Scientist: The target is the lysozyme inhibitor LprI-like N-terminal domain-containing protein from Hydrogenophaga: MRRLAALLCLSLVVTASAAQAPDDLPKDCAKAETQRQLTACAYRDFEHAQAAYAAVFRDLAAGLDTARRTLLRTAQKDWLEYRTSTCEFEASAVRGGSAEPMVRLQCQTRVTRERTNELRRQLNCPEGDLSCLRPVRP
The starting nanobody, numbered sequentially along its chain, is: QVQLQESGGGLVQPGGSLRLSCAASGTLDKYGPVGWYRQAPGKERELVASILSLGPTLYAESVEGRFTISRDNVKNTLYLQMNSLKPEDTAMYYCRDLDTDSWGQGTQVTVSS

Backbone model:
């Protein structure tokens, strides 16, 4: 059984405290009410988005030759930096507040889902689309 | 794909301390989210602590104030400092790189008098 506590009910003047971890995860996230529960639900959503991203990346990379795989990994590195700075920007309005971890996680989830869709388009690319990276024949 | 190897577990008395290390075979992105998880016998794996990109760290309530997650990007290593250990902290501890969804094989921590 997972447990979480509302540590972010602490005065926000103390420090950039750790947010409540997912062990306050409610059975139904549609009914989450406390900031700890909302943050736990956001973390679960991010974990799901990361798993979907990792799966699509792995499938795409497996179908590429070495040169194209290197280009893909370079794009991945740049994308991680983009996600980081974008979500830093979006979370800055609530920096130091109890909602900051949730807002950051929600941003990271959205950006990750968008990237996953971009990669999935390459994986499922229709014949004739010149922007597609087709697998190299063996 | 990053390979992860945990170390630093062992048997310790209540109130003791341990420091877990997680060495990565490849370079982890310094902004990539990482975490420590644990699994006690008969229970689901649960998050213990996580570093999100540049944001605040996350800790489970049961460990906050006692455990500290950190990373050393030069050594490519993730750490978990565990102080004031309790019998309820007994579990197999795993590190995870969330971007690649890679897990280590685990290191056992046993807190027993």
């Amino acid at each position: 059984m997972r447990r979480l506590a509302a540590l972010l009910c602490l005065s926000l003047v103390v420090t950039a405290s750790a947010a409540q971890a997912p062990d306050d995860l409610p059975k139904d996230c549609a009914k989450a009410e406390t900031q700890r529960q909302l943050t736990a639900c956001a973390y679960r959503d991010f974990e799901h988005a990361q798993a979907a991203y990792a799966a699509v990346f792995r499938d795409l990379a497996a179908g590429l030759d070495t040169a194209r795989r290197t280009l893909l990994r370079t794009a991945q590195k740049d994308w991680l930096e983009y996600r980081t700075s974008t979500c830093e920007f979006e979370a800055s309005a609530v920096r130091g507040g109890s909602a900051e971890p949730m807002v950051r996680l929600q941003c990271q989830t959205r950006v990750t889902r968008e990237r996953t869709n971009e990669l999935r388009r390459q994986l499922n690319c229709p014949e004739g689309d010149l922007s597609c990276l087709r697998p190299v024949r063996p | 794909q990053v390979q992860l190897q945990e170390s630093g577990g062992g048997l310790v008395q209540p109130g003791g301390s341990l420091r877990l290390s997680c060495a990565a075979s490849g370079t982890l992105d310094k902004y990539g989210p990482v975490g420590w998880y644990r699994q006690a016998p008969g229970k689901e794996r649960e998050l213990v602590a996580s570093i999100l990109s540049l944001g605040p760290t996350l800790y489970a309530e049961s460990v906050e104030g006692r455990f500290t997650i950190s990373r050393d990007n030069v050594k490519n290593t993730l750490y978990l400092q565990m102080n004031s250990l309790k019998p309820e902290d007994t579990a197999m501890y795993y590190c995870r790189d969330l971007d690649t969804d890679s897990w280590g094989q685990g290191t056992q921590v046993t807190v027993s008098s």

Colleague: Every structure and outcome here comes from computational prediction rather than measurement.

Scientist: What do D29I, S50T and Y59M do to the nanobody?

Colleague: The design ranks lower, with no reliable pose. Originally, D29 in CDR1 touches target L80 and S50 in CDR2 meets target Y43, while Y59 has no steady partner. Branched side chains may fit poorly at 29 or 50, but the effects can't be separated. The starting design remains the template.

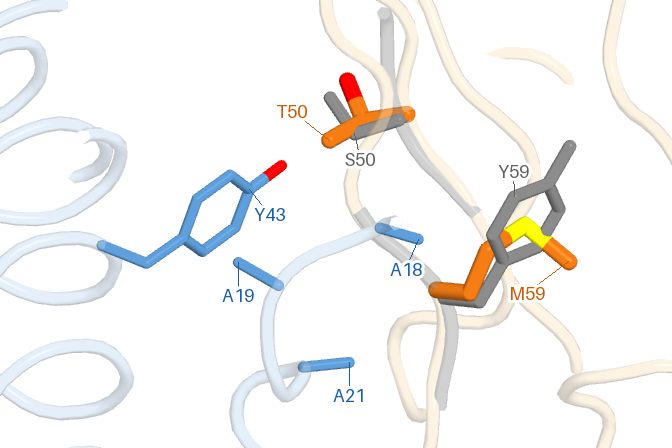
Y59M and S50T overlaid on the starting pose near target A21 and Y43, with old side chains gray, new ones orange and target residues blue. Dashes in these pictures mark polar contacts in a single prediction; the text goes by what most predictions agree on, which may be fewer bonds.

Scientist: And D29H with L52I?

Colleague: Predicted binding is much stronger, making this the template. H29 keeps target L80 and adds K77 and E81, where removing a negative charge may help. In CDR2, I52 retains target Y43 and L105, reaches R104 and hydrogen-bonds to Q108 through its backbone. Either substitution could account for the gain.

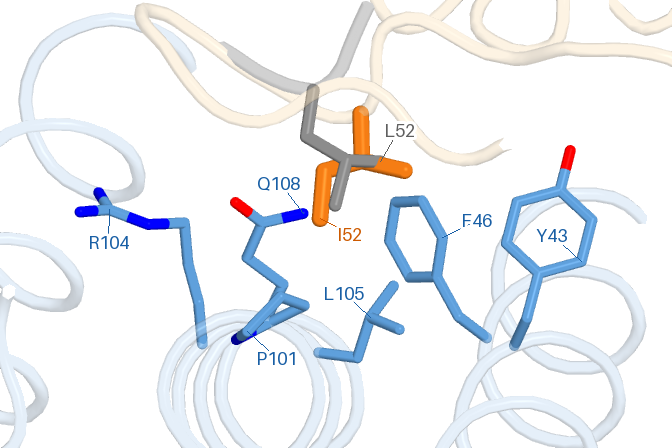
L52I among target Y43, R104, L105 and Q108.

Scientist: What about S53G and L98I?

Colleague: That ranks far lower, and its placement is uncertain. Glycine lacks the hydroxyl of S53, which hydrogen-bonds to target Q108. In CDR3, L98 rests against target F46 and Q50, a fit that isoleucine's earlier branching might spoil.

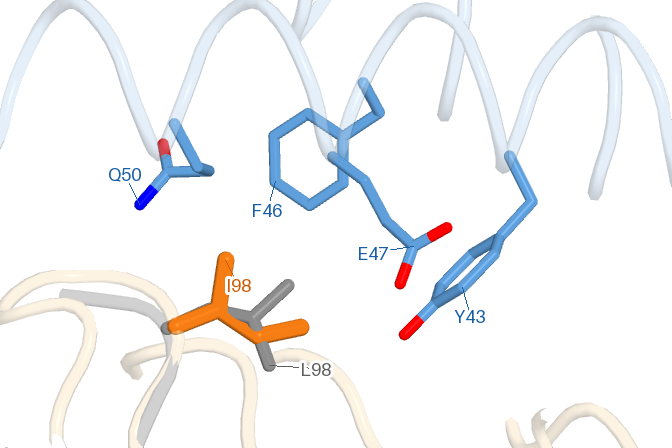
L98I on the template's pose, beside target F46 and Q50.

Scientist: Suppose we take G32M, Y59D and D99W.

Colleague: The modelled interaction gets much weaker, with no dependable pose. In the template, G32 has no steady contact, Y59's backbone hydrogen-bonds to target R36, and D99 hydrogen-bonds to target Q76. The added bulk at 32 or 99 could crowd the loops.

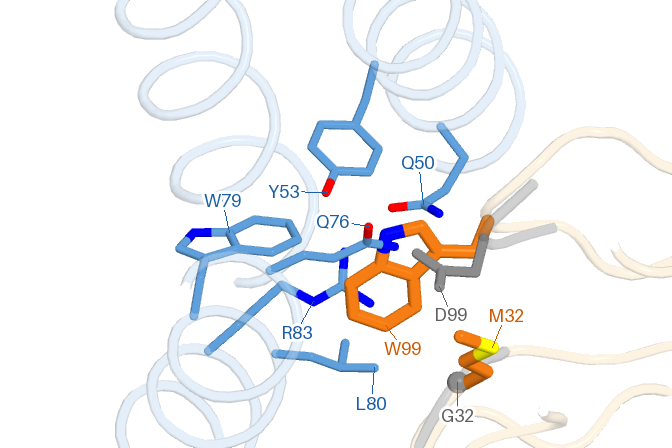
D99W and G32M on the template's pose, near target Q50, Q76 and L80.

Scientist: How about P33A with D99N?

Colleague: Predicted binding is far weaker, and the nanobody finds no convincing position. P33 in CDR1 lies against target F46, and alanine is smaller and more flexible. Asparagine could still hydrogen-bond to target Q76 but lacks D99's charge. Which change matters is unclear.

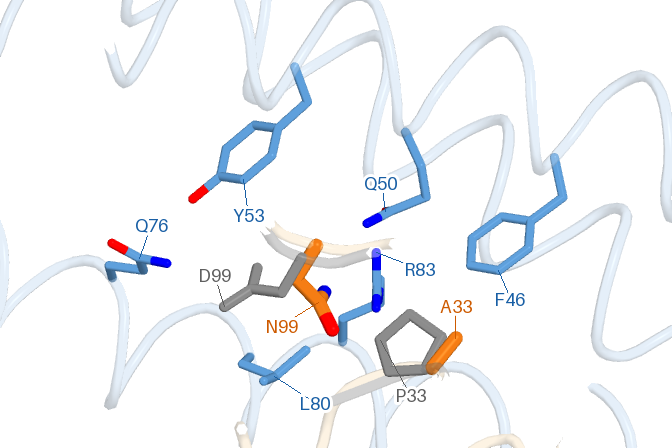
D99N and P33A on the template's pose, near target F46 and Q76.

Scientist: What happens with G32A, R96S and L98F?

Colleague: The design ranks much lower, without a trustworthy pose. Serine cannot reproduce the salt bridge from R96 in CDR3 to target E47, and phenylalanine may be too bulky against target F46 and Q50. G32A could also constrain CDR1.

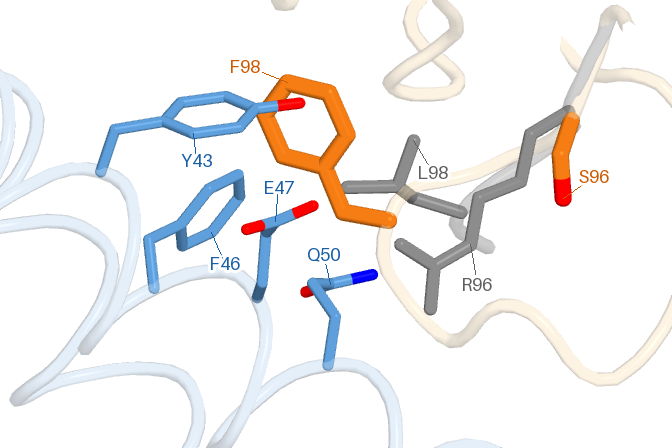
L98F and R96S on the template's pose, beside target F46, E47 and Q50.

Scientist: And L54M with P56Y, both in CDR2?

Colleague: The modelled interaction gets weaker. L54 only grazes target T84 and E88, and M54 has no steady contact. Y56 meets target E100 and P101, whereas proline met R104. The pose shifts, and binder H29 loses target K77, L80 and E81, which may outweigh the new contacts. The template stays.

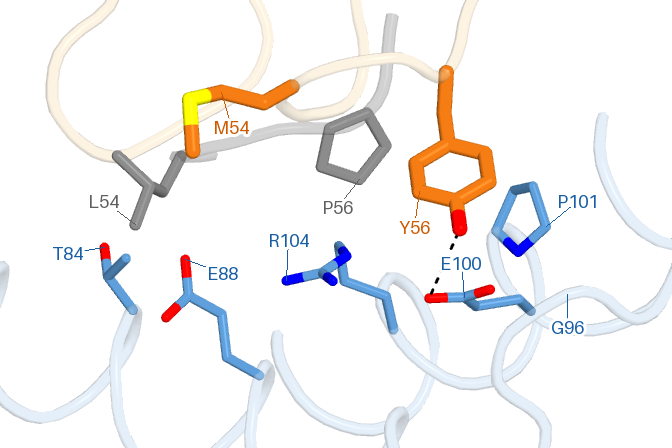
P56Y and L54M near target T84, E100, P101 and R104.

Scientist: What do P33T and S53Q give?

Colleague: A far lower ranking and an uncertain pose. Threonine puts a polar group where P33 touches the ring of target F46. Glutamine may be too long to preserve S53's hydrogen bond to target Q108.

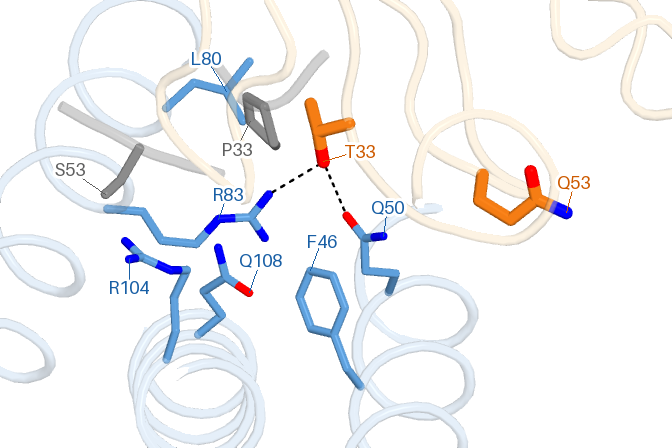
P33T and S53Q near target F46 and Q108.

Scientist: How do H29L, Y31F and D99N fare?

Colleague: Predicted binding is much weaker, with no reliable placement. Y31 in CDR1 lies against target E81 and T84, and H29 against target K77, L80 and E81. Both replacements remove polar groups facing a largely polar surface, though D99N could also contribute.

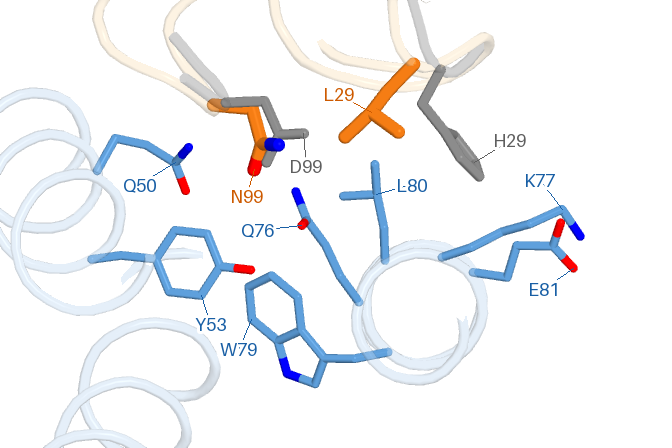
D99N and H29L on the template's pose, near target Q76, K77, L80 and E81.

Scientist: What about S50I and L58F?

Colleague: This ranks far lower and yields no credible pose. S50 hydrogen-bonds to target Y43, which isoleucine's side chain cannot do. L58, also in CDR2, fits against target Y43 and P101. Two larger side chains may overcrowd that tyrosine.

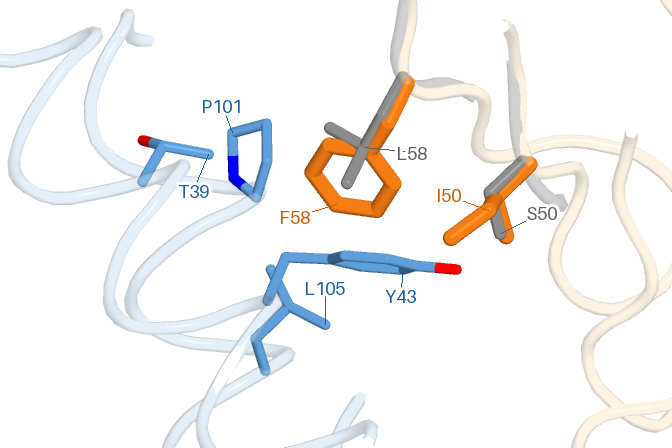
L58F and S50I on the template's pose, beside target Y43 and P101.

Scientist: And S53N, Y59L and L98W together?

Colleague: The modelled interaction gets far weaker, leaving the pose in doubt. Asparagine may disturb S53's bond to target Q108, and tryptophan may not fit L98's place beside target F46. Y59 bonds to target R36 through its backbone, so leucine's effect is harder to judge.

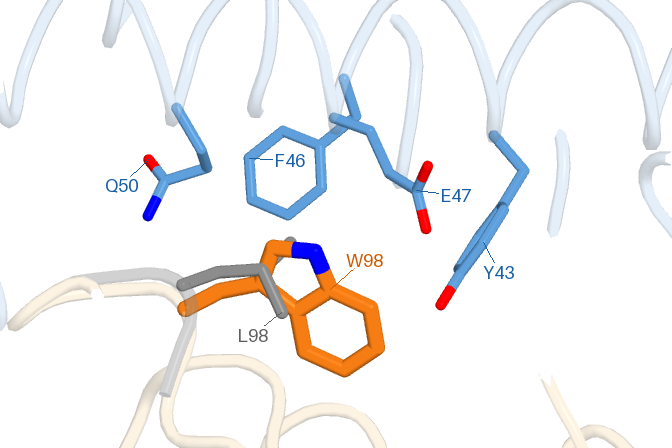
L98W beside target Y43, F46, E47 and Q50.

Scientist: What comes of Y31R, D99E and D101T?

Colleague: Much weaker predicted binding, with no settled pose. Arginine might seem suited to target E81, but target K77 is nearby too. Glutamate lengthens the side chain that bonds to target Q76, while D101 in CDR3 only brushes target A51 and A54. No single cause stands out.

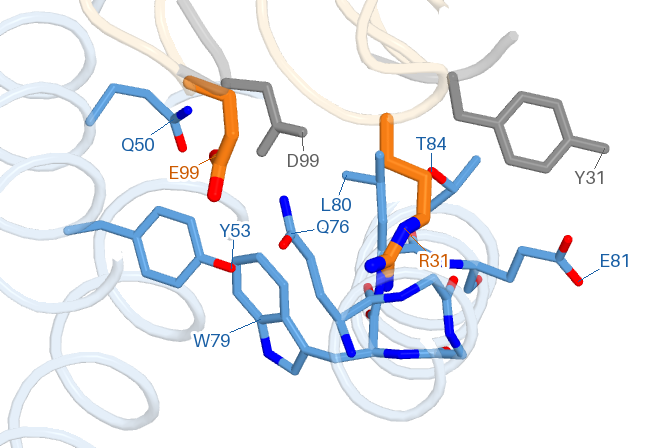
D99E and Y31R on the template's pose, near target Q76, K77, E81 and T84.

Scientist: How about Y31L, S53Y and T100I?

Colleague: The design ranks much lower, its position unresolved. Leucine offers no polar group to target E81 or T84, and tyrosine is far larger than the serine facing target Q108. T100 in CDR3 only skims target A54 and R58.

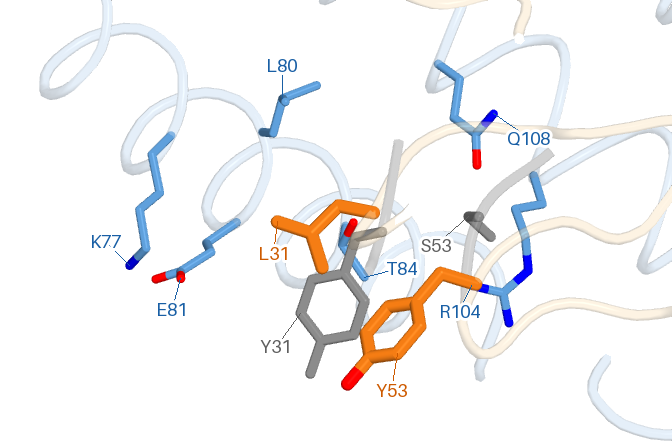
Y31L and S53Y near target E81, T84 and Q108.

Scientist: What about P33A, P56Y and T57I?

Colleague: This ranks higher and becomes the template. A33 still touches target F46, and Y56's broad ring now spans target E100, P101 and R104, a plausible benefit. I57 in CDR2, like the threonine, has no steady contact. Binder Y31 gains a hydrogen bond to target E81, while H29 loses touch with that residue. P33A and P56Y both appeared in lower-ranking designs, so the accompanying substitutions evidently matter.

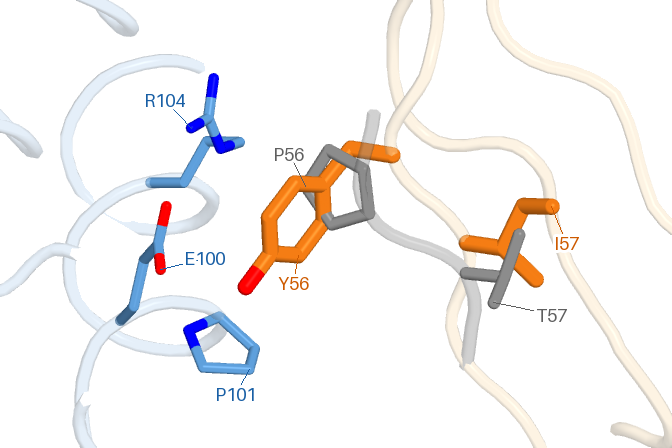
P56Y and T57I near target E100, P101 and R104.

Scientist: And Y31N with G55D?

Colleague: The modelled interaction gets stronger, so both carry forward. N31 keeps contact with target L80 and E81 but hydrogen-bonds to T84 instead of E81. Neither glycine nor aspartate at 55 makes steady contact, though neighbouring S53 and L54 now rest on target T84. A compact polar residue at 31 may let CDR2 settle closer, but D55 could equally reshape that loop.

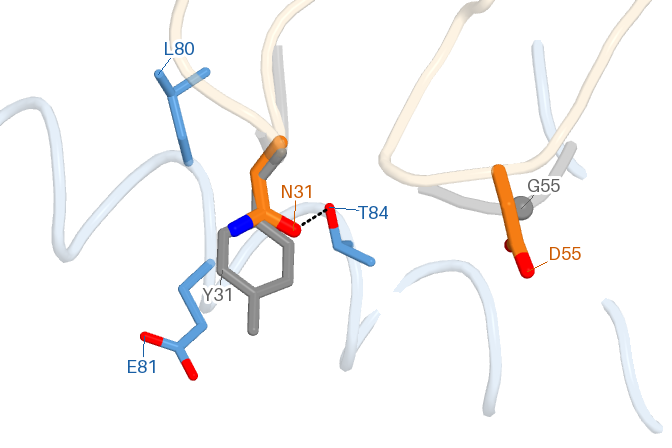
Y31N and G55D near target L80, E81 and T84.

Scientist: Which design is best overall?

Colleague: That last one, carrying D29H, Y31N, P33A, L52I, G55D, P56Y and T57I. It ranks far above the start, with a confidently predicted interface: QVQLQESGGGLVQPGGSLRLSCAASGTLHKNGAVGWYRQAPGKERELVASIISLDYILYAESVEGRFTISRDNVKNTLYLQMNSLKPEDTAMYYCRDLDTDSWGQGTQVTVSS

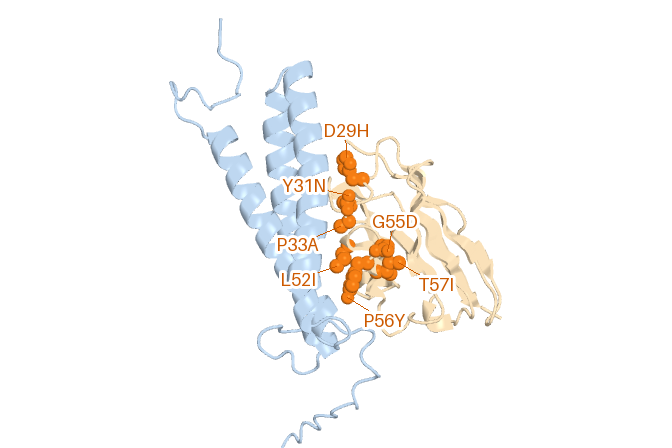
The final complex, with the target pale blue, the binder pale orange and side chains differing from the start as orange spheres.

Scientist: So what does this target want from a binder?

Colleague: The predictions favor nonpolar side chains against target Y43, F46, P101 and L105, supplied by binder A33, L47, I52, L58 and L98, with Y56 covering target E100, P101 and R104. Around these, they favor polar partners: binder Y37 and S50 for target Y43, N31 for T84, S53 for Q108 and D99 for Q50. Binder H29 rests on target L80. Salt bridges join binder R96 to target E47, and binder E61 and E64 to target R36.

They disfavor designs that enlarge S50, replace S53, R96, L98 or D99, or put a purely nonpolar residue at 29 or 31. Those substitutions always came with others, so each warning is an inference.